Client: A glutamate on a loop marks the site I am interested in, on a YybH family protein from Microbulbifer.

The target sequence is: MSTDESAAILAAHRAWLDSLNAMLQGDPAPFAEIYSHSDDASYMSAEGGLRIGWDATWRDWQAQARLAQGGHIEEVERHIILHGDMAVVQFVEKGVVNNAQGIGVELEGRETSVFRREDGQWKIVAHHADALPNWIEVAGTARNA

The starting minibinder is: QKLKAFLEYWSLAIDASKALDPYIDDDGKITYSEVKESFEELKKIFAKKGLDADYDDVLDFVKKPFKVVPDDEQ

Predicted complex (target, then binder):
Amino acid sequence: MSTDESAAILAAHRAWLDSLNAMLQGDPAPFAEIYSHSDDASYMSAEGGLRIGWDATWRDWQAQARLAQGGHIEEVERHIILHGDMAVVQFVEKGVVNNAQGIGVELEGRETSVFRREDGQWKIVAHHADALPNWIEVAGTARNA
Amino acid sequence: QKLKAFLEYWSLAIDASKALDPYIDDDGKITYSEVKESFEELKKIFAKKGLDADYDDVLDFVKKPFKVVPDDEQ
């Protein structure tokens, strides 16, 4: 894996993070530039659901930007796998997202982005985000059970 | 707890926003008549999340992310 390829993937991944933070400020436009516009693009968000195709994915990001009340998210850990015209970035994120009342909610999650080289550019073709919903519930339930 | 409550709200809000897509303009505006036209669909979305909403509840919810404006063609 060349140093130039690793730098390109890292830059594309950082553009994802920048696009997410722009969306939290109400601007989804950067997201449309970094995501594949193909019919096989997909998105699974932490609140649930699977969106298949760019049209469904874009509609979802537009809706999220309309609802956004601010916040900021940063990565704390990252792993990159690059092979040919595909790359995978796994990462842990932490941050704060404001709810409808303007109150910050701490967010921690694990995420995977799949990138594909399209016309000389790395585009996100799939993204999966999950909170760790059962870790705390399992620990709490087991202790109370 | 706060994260779970936020994600449940966010899921509801996204579904409601998508249902309003035909009416929402580029400035995020929707008219009162358009909210009224959407009420039965929005009520069903709320019910799927265990919420029994009347029209005022739906209107108050829509006002949070969108600008509800008078009908321009009265």
């Amino acid at each position: 894996m060349s140093t130039d390829e690793s730098a390109a993937i890292l830059a594309a991944h950082r553009a994802w993070l920048d696009s997410l933070n722009a969306m939290l400020q109400g601007d989804p436009a950067p997201f449309a530039e970094i995501y594949s516009h193909s019919d096989d693009a997909s998105y699974m968000s932490a609140e649930g659901g699977l969106r298949i195709g760019w049209d469904a994915t874009w509609r979802d990001w537009q809706a999220q930007a309309r609802l956004a009340q601010g916040g900021h998210i940063e990565e704390v850990e990252r792993h990159i796998i690059l092979h040919g015209d595909m790359a995978v970035v796994q990462f842990v994120e932490k941050g704060v997202v404001n709810n409808a009342q303007g109150i910050g909610v701490e967010l921690e999650g694990r995420e995977t982005s799949v990138f594909r080289r399209e016309d000389g550019q790395w585009k996100i073709v799939a993204h999966h985000a999950d909170a760790l919903p059962n870790w705390i519930e399992v620990a709490g339930t087991a202790r109370n059970a | 707890q706060k994260l779970k409550a936020f994600l449940e709200y966010w899921s509801l809000a996204i579904d409601a926003s998508k249902a309003l897509d035909p009416y929402i303009d580029d400035d995020g505006k929707i008219t009162y008549s358009e909210v009224k036209e959407s009420f039965e669909e929005l009520k069903k979305i709320f019910a799927k999340k265990g919420l029994d909403a009347d029209y005022d509840d739906v209107l108050d919810f829509v006002k949070k992310p969108f600008k509800v404006v008078p009908d321009d063609e009265q």

Consultant: Every structure and binding effect we discuss is computed, and none is measured. The starting design, our first lead, has no reliable placement on the target.

Client: Do L3A, K4P and P65L leave the binder's affinity intact?

Consultant: No, predicted affinity drops, so the start remains the current lead. Proline at binder position 4 could disturb helix 1, but neither design has a dependable pose, so contacts cannot explain the loss.

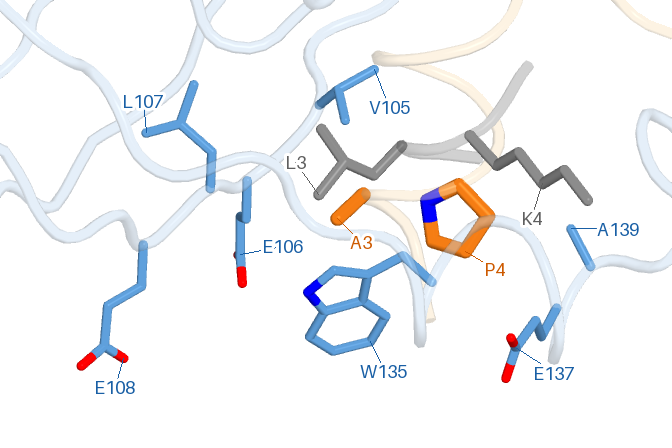
L3A and K4P, with old side chains gray, new ones orange, and target residues including Val105, Leu107 and Glu137 blue. In every panel, a dashed line is a polar contact in that particular model; the description keeps to bonds found in a majority of the models.

Client: What does D21E do to complex formation?

Consultant: It is predicted to favour it, and this becomes the current lead. A pose emerges, with binder Glu21 in helix 1 forming a salt bridge to target Arg59 and resting against target Arg66. The extra methylene probably helps the same negative charge reach this basic patch.

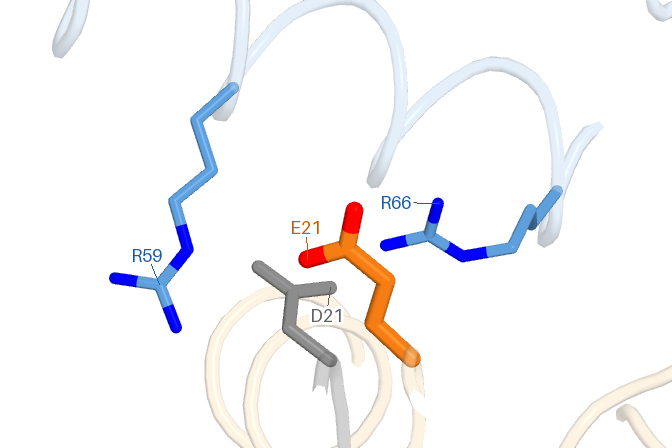
D21E beside target Arg59 and Arg66.

Client: Could you help me understand how P65A affects recognition?

Consultant: Predicted recognition is essentially the same, and the lead keeps proline. Binder Pro65, in helix 3, lies against target Leu67, which the smaller alanine only grazes. A backbone hydrogen bond from binder Gln1 to target Glu137 also goes, apparently at little cost.

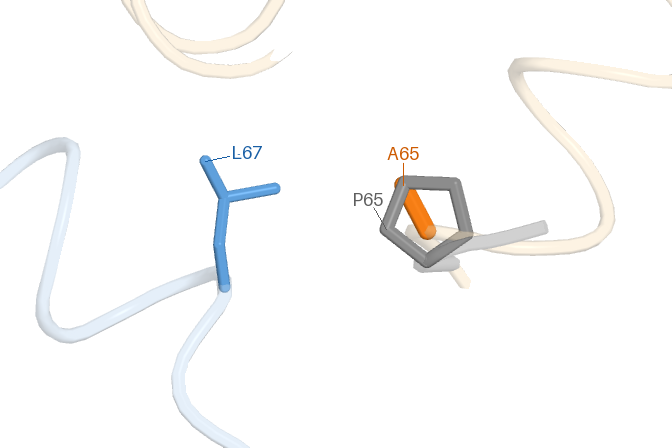
P65A beside target Leu67.

Client: Are Q1N, S11H and A13F tolerated without loss of affinity?

Consultant: No, much predicted affinity is lost, and they are dropped. In the lead, binder Gln1 bonds to target Glu137, while binder Ser11 and Ala13 touch target Glu47 and Leu67, respectively. The variant has no settled pose. Rings may crowd these small helix 1 positions, though no substitution is tested alone.

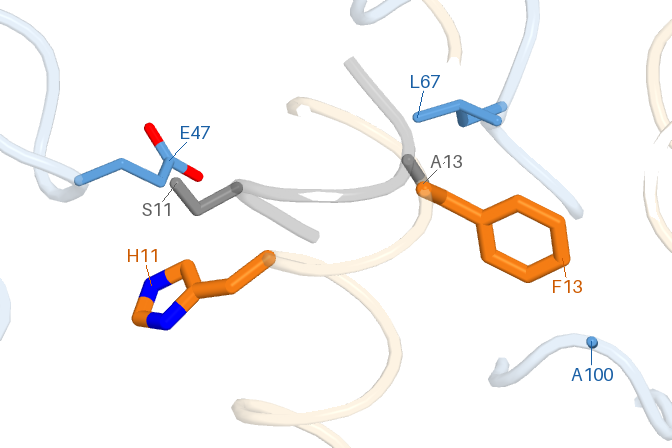
A13F and S11H with target Glu47, Leu67 and Ala100.

Client: Does affinity survive Q1N, I14R and E21I?

Consultant: No, modelled affinity falls sharply and the placement becomes uncertain, so the lead stands. Binder Ile14, which nestles against target Glu47, Gln64 and Leu67, becomes long and charged, while position 21 loses the acid that pairs with target Arg59. Either could contribute.

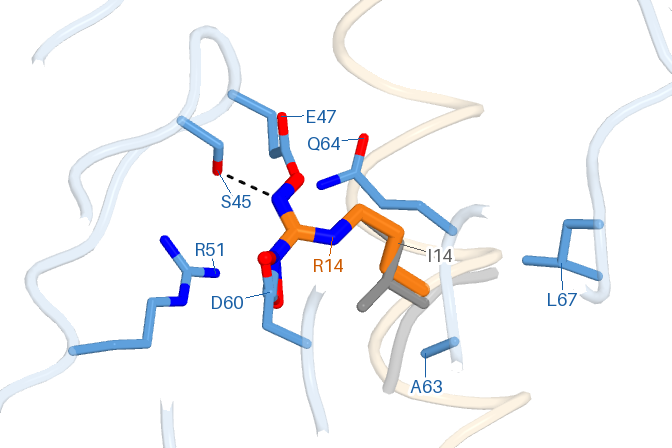
I14R among target residues including Glu47, Gln64 and Leu67.

Client: Predict the outcome of E21I alone on complex formation.

Consultant: It is predicted to be disfavoured, so binder Glu21 stays. Isoleucine cannot form the salt bridge to target Arg59, and no clear pose remains. The loss is milder than in the previous step, suggesting that Q1N, I14R or both add harm there.

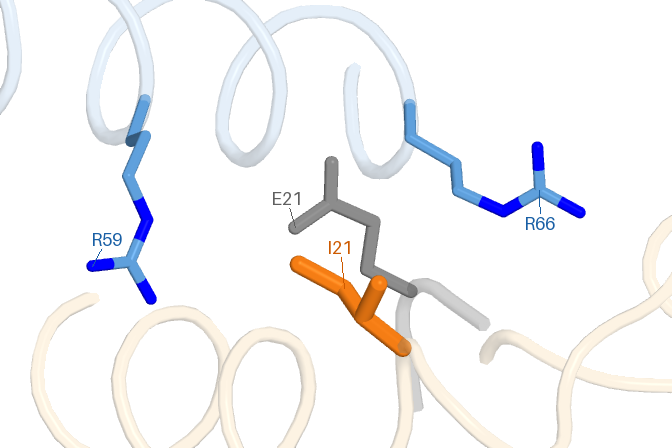
E21I beside target Arg59 and Arg66.

Client: I wonder how L7Y, W10R and I45V affect recognition.

Consultant: Recognition is predicted to improve, and all three enter the current lead. Binder Tyr7 keeps leucine's contacts with target Ala46 and Glu47 and extends to Leu107 and Ala131. Where binder Trp10 leans on target Glu47, Gln64 and Leu67, Arg10 packs against and salt-bridges Glu47, the loop glutamate, and hydrogen-bonds to Gln64. Binder position 45, in helix 2, makes no lasting contact either way.

Elsewhere, binder Leu3 gains target Pro133 and binder Phe6 gains target Leu107, while the binder's Ser11 contact and Glu21 salt bridge lapse. Broader packing and a better charge match plausibly outweigh those losses, but the credit cannot be divided.

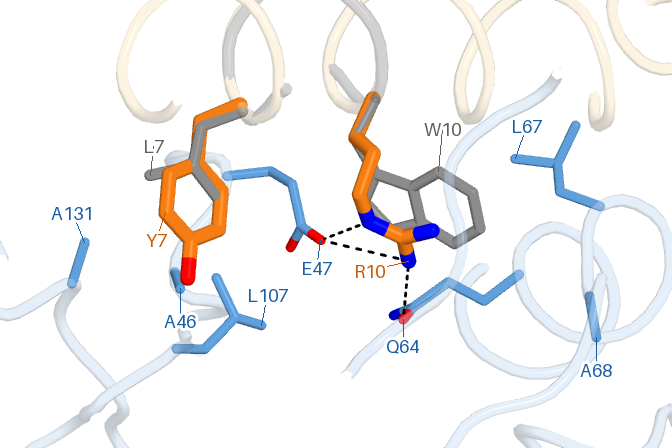
W10R and L7Y with target residues including Glu47, Gln64, Leu107 and Ala131.

Client: Can the binder take K4R, I14Q and E21F without losing affinity?

Consultant: No, the predicted loss is large, with no trustworthy pose, and the lead is unchanged. Binder Lys4 has no stable partner, but Ile14 and Glu21 both meet the target. Making the first polar and the second aromatic may spoil their fit.

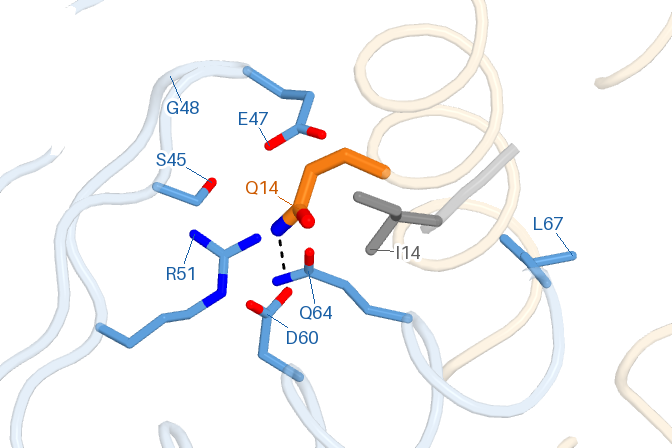
I14Q among target residues including Glu47, Gln64 and Leu67.

Client: Does K64I leave affinity intact?

Consultant: No, predicted affinity drops steeply, so lysine stays. Binder Lys64, in helix 3, only brushes target Ala100, yet with isoleucine the binder cannot be placed reliably. That faint contact does not explain the result.

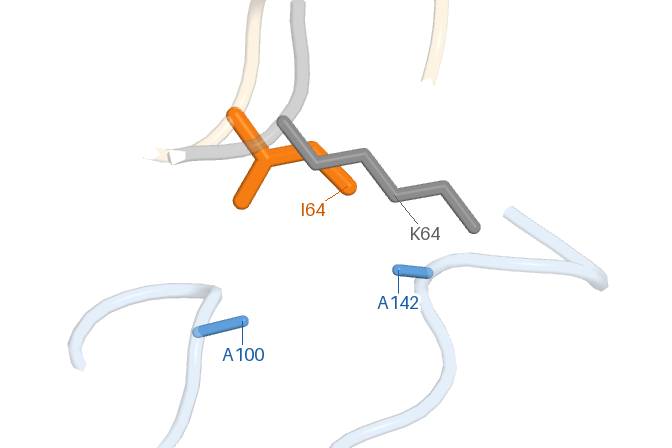
K64I with target Ala100 and Ala142.

Client: What is the outlook for complex formation with P65A on the current lead?

Consultant: It is predicted to be favoured, and Ala65 is carried forward. Proline's packing against target Leu67 gives way to a hydrogen bond between the binder's backbone and that of target Ala68. Unlike proline, alanine has an amide hydrogen and a freer backbone, which may permit this. Binder Glu21 regains its bridge to target Arg59, while binder Ile14 leaves target Leu67. The same substitution is neutral in the earlier lead, so its value appears to depend on its surroundings.

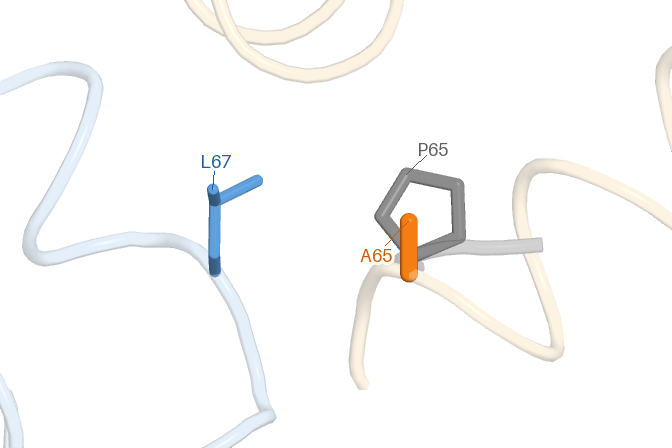
P65A near target Leu67.

Client: Help me understand what F6M does to recognition.

Consultant: Predicted recognition suffers greatly, and the lead keeps Phe6. That binder ring, in helix 1, covers target Val97, Asn99, Val105 and Leu107, whereas methionine retains only Val105. This largely nonpolar strand surface seems to need a broad, flat side chain.

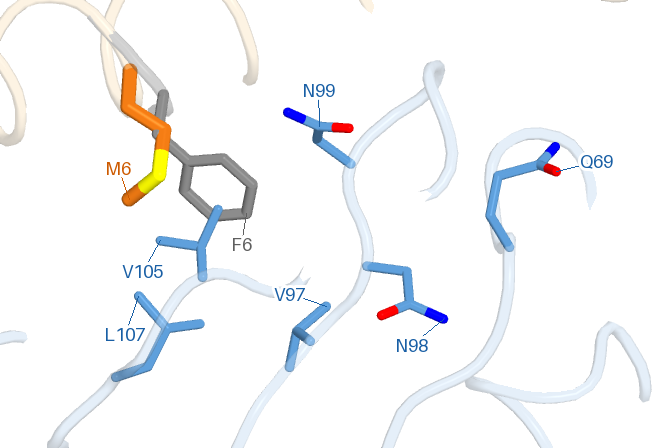
F6M with target residues including Val97, Asn99, Val105 and Leu107.

Client: Is R10W tolerated?

Consultant: No, a great deal of predicted affinity is lost, so arginine stays. In the current lead, binder Arg10 salt-bridges target Glu47 and hydrogen-bonds to Gln64 and Gln69. Tryptophan offers only packing, against target Glu47, Leu67 and Ala139. The pose moves, taking binder Phe6 off target Val97 and Asn99, and binder Ile14 off Glu47. This isolated reversal suggests that arginine's polar bonds hold the helix in register.

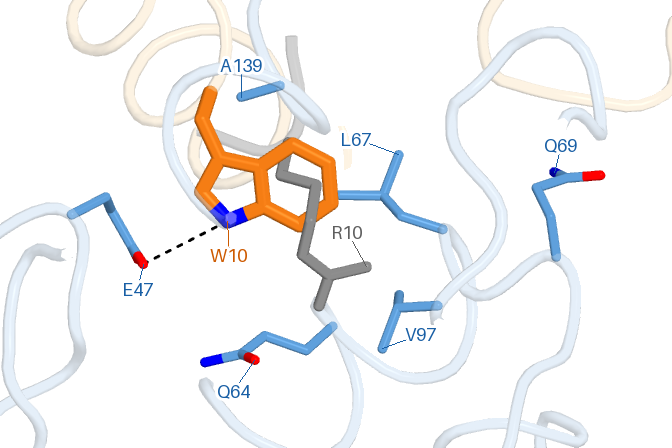
R10W with target residues including Glu47, Gln64, Leu67 and Gln69.

Client: Does affinity hold with E21W?

Consultant: No, computed affinity falls heavily, and the substitution is discarded. Binder Glu21 pairs with target Arg59 and touches Arg66. Tryptophan brings bulk without charge, a likely reason that no definite pose remains.

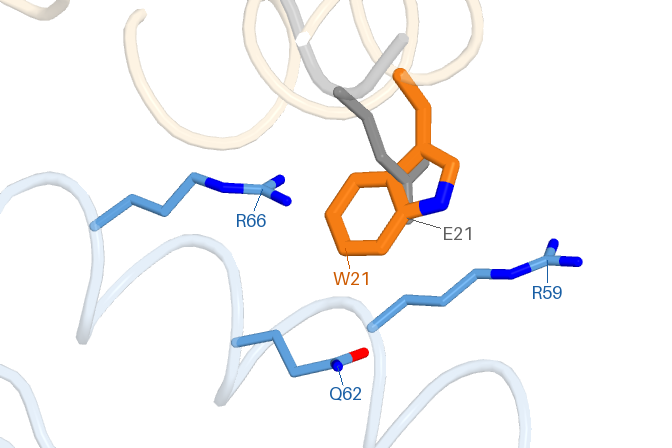
E21W with target Arg59, Gln62 and Arg66.

Client: Predict how R10F affects complex formation.

Consultant: It is expected to be strongly disfavoured, leaving the lead as it is. The binder's position becomes unresolved, presumably because phenylalanine can replace none of arginine's polar bonds to target Glu47, Gln64 and Gln69.

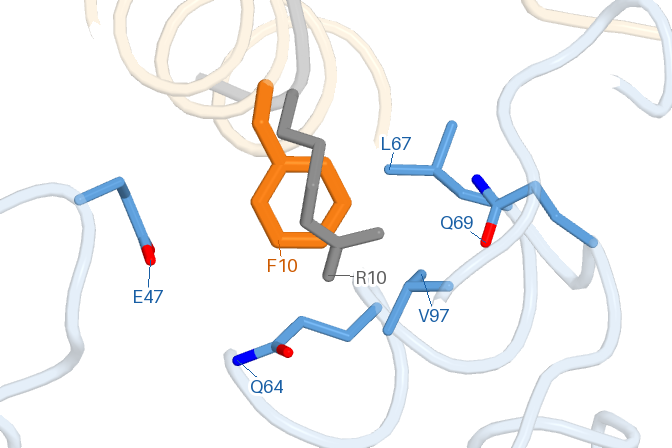
R10F with target residues including Glu47, Gln64 and Gln69.

Client: How well does the binder recognise the target with E21L?

Consultant: Far less well in the prediction, so glutamate remains. Leucine suits a helix and is close to glutamate in size, yet gives no convincing pose. That points to the charge facing target Arg59 and Arg66 as the missing property.

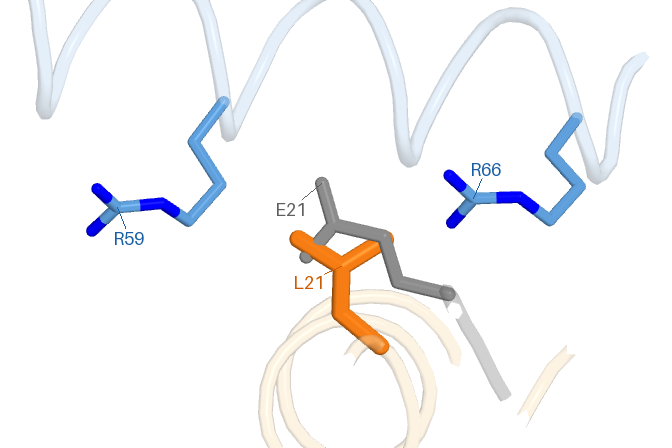
E21L beside target Arg59 and Arg66.

Client: Are R10K, I14V and E21Q tolerated together?

Consultant: No, predicted affinity is much lower, the pose is indeterminate, and none is kept. Lysine lacks the guanidinium group suited to linking target Glu47, Gln64 and Gln69. Valine offers less surface to Glu47 and Gln64, and glutamine cannot salt-bridge target Arg59. Each looks conservative, but any could be responsible.

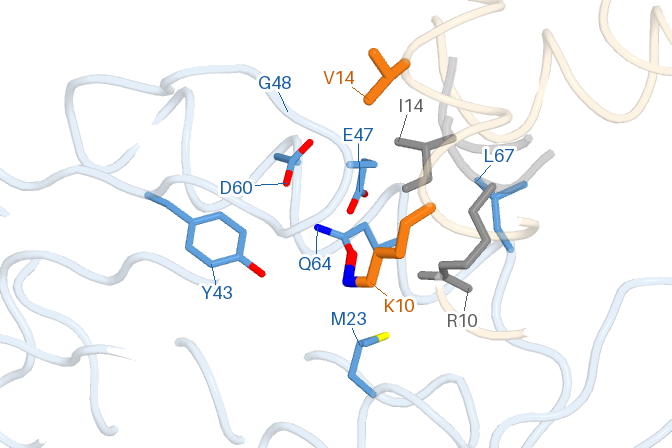
R10K and I14V with target residues including Glu47, Gln64 and Leu67.

Client: Do D15E, D57E and V62L leave affinity intact?

Consultant: Predicted affinity actually rises greatly, and all three join the current lead. None of the old side chains contacts the target consistently, nor do binder Glu57 and Leu62 in helix 3. Binder Glu15, in helix 1, even sits near the like charge of target Asp60. Elsewhere, binder Glu21 adds packing against target Arg59 and a salt bridge to Arg66, and binder Lys64 settles onto target Ala100. The helices may adjust subtly, but the substituted residues' own contacts do not explain the gain.

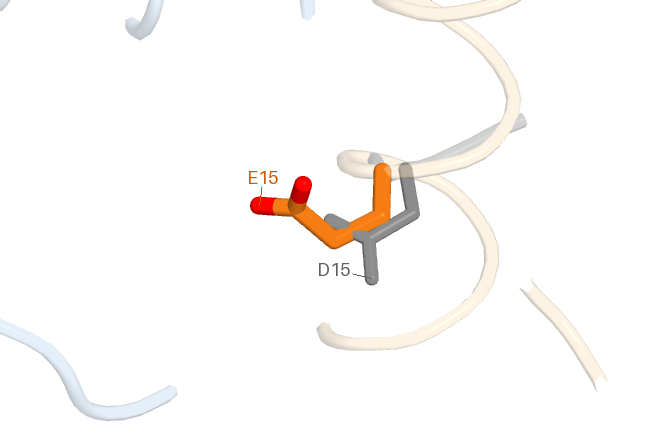
D15E, with no target residue near enough to be drawn.

Client: Which design is best overall?

Consultant: That one, with a confidently modelled interface and far better predicted binding than the start. It carries L7Y, W10R, D15E, D21E, I45V, D57E, V62L and P65A.

Its sequence is: QKLKAFYEYRSLAIEASKALEPYIDDDGKITYSEVKESFEELKKVFAKKGLDADYDEVLDFLKKAFKVVPDDEQ

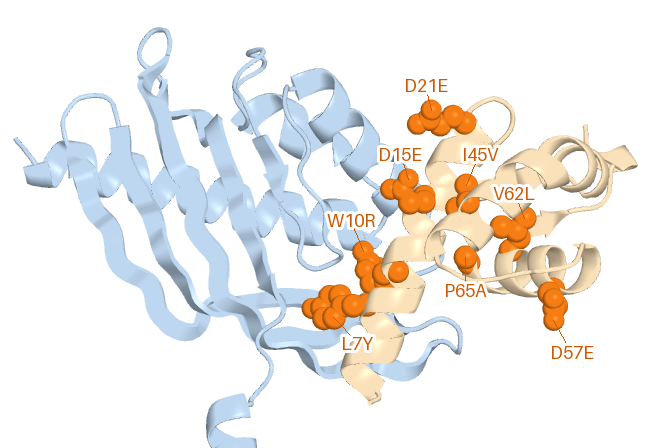
The whole final complex, with the target pale blue, the binder pale orange and side chains that differ from the start as orange spheres.

Client: What does this target want from a binder?

Consultant: The predictions favour an interface carried by binder helix 1, with the firmest evidence at three positions. Position 6 wants an aromatic ring over target Val97, Val105 and Leu107. Position 10 wants arginine for target Glu47, Gln64 and Gln69. Position 21 wants glutamate's charge and reach for target Arg59 and Arg66.

Less directly tested, binder Tyr7 and Ile14 pack around target Glu47, a small binder Ala13 meets target Leu67, binder Ser17 hydrogen-bonds to target Ala63 and Arg66, and binder Lys18 pairs with target Asp60. In helix 3, the predictions favour Lys64 and, with this interface, Ala65.

They argue against methionine at 6, aromatics at 10, a shorter acid or hydrophobic residue at 21, and isoleucine at 64. Bulk at 11 and 13 and replacements for Ile14 also deserve caution, though those appear only in combinations.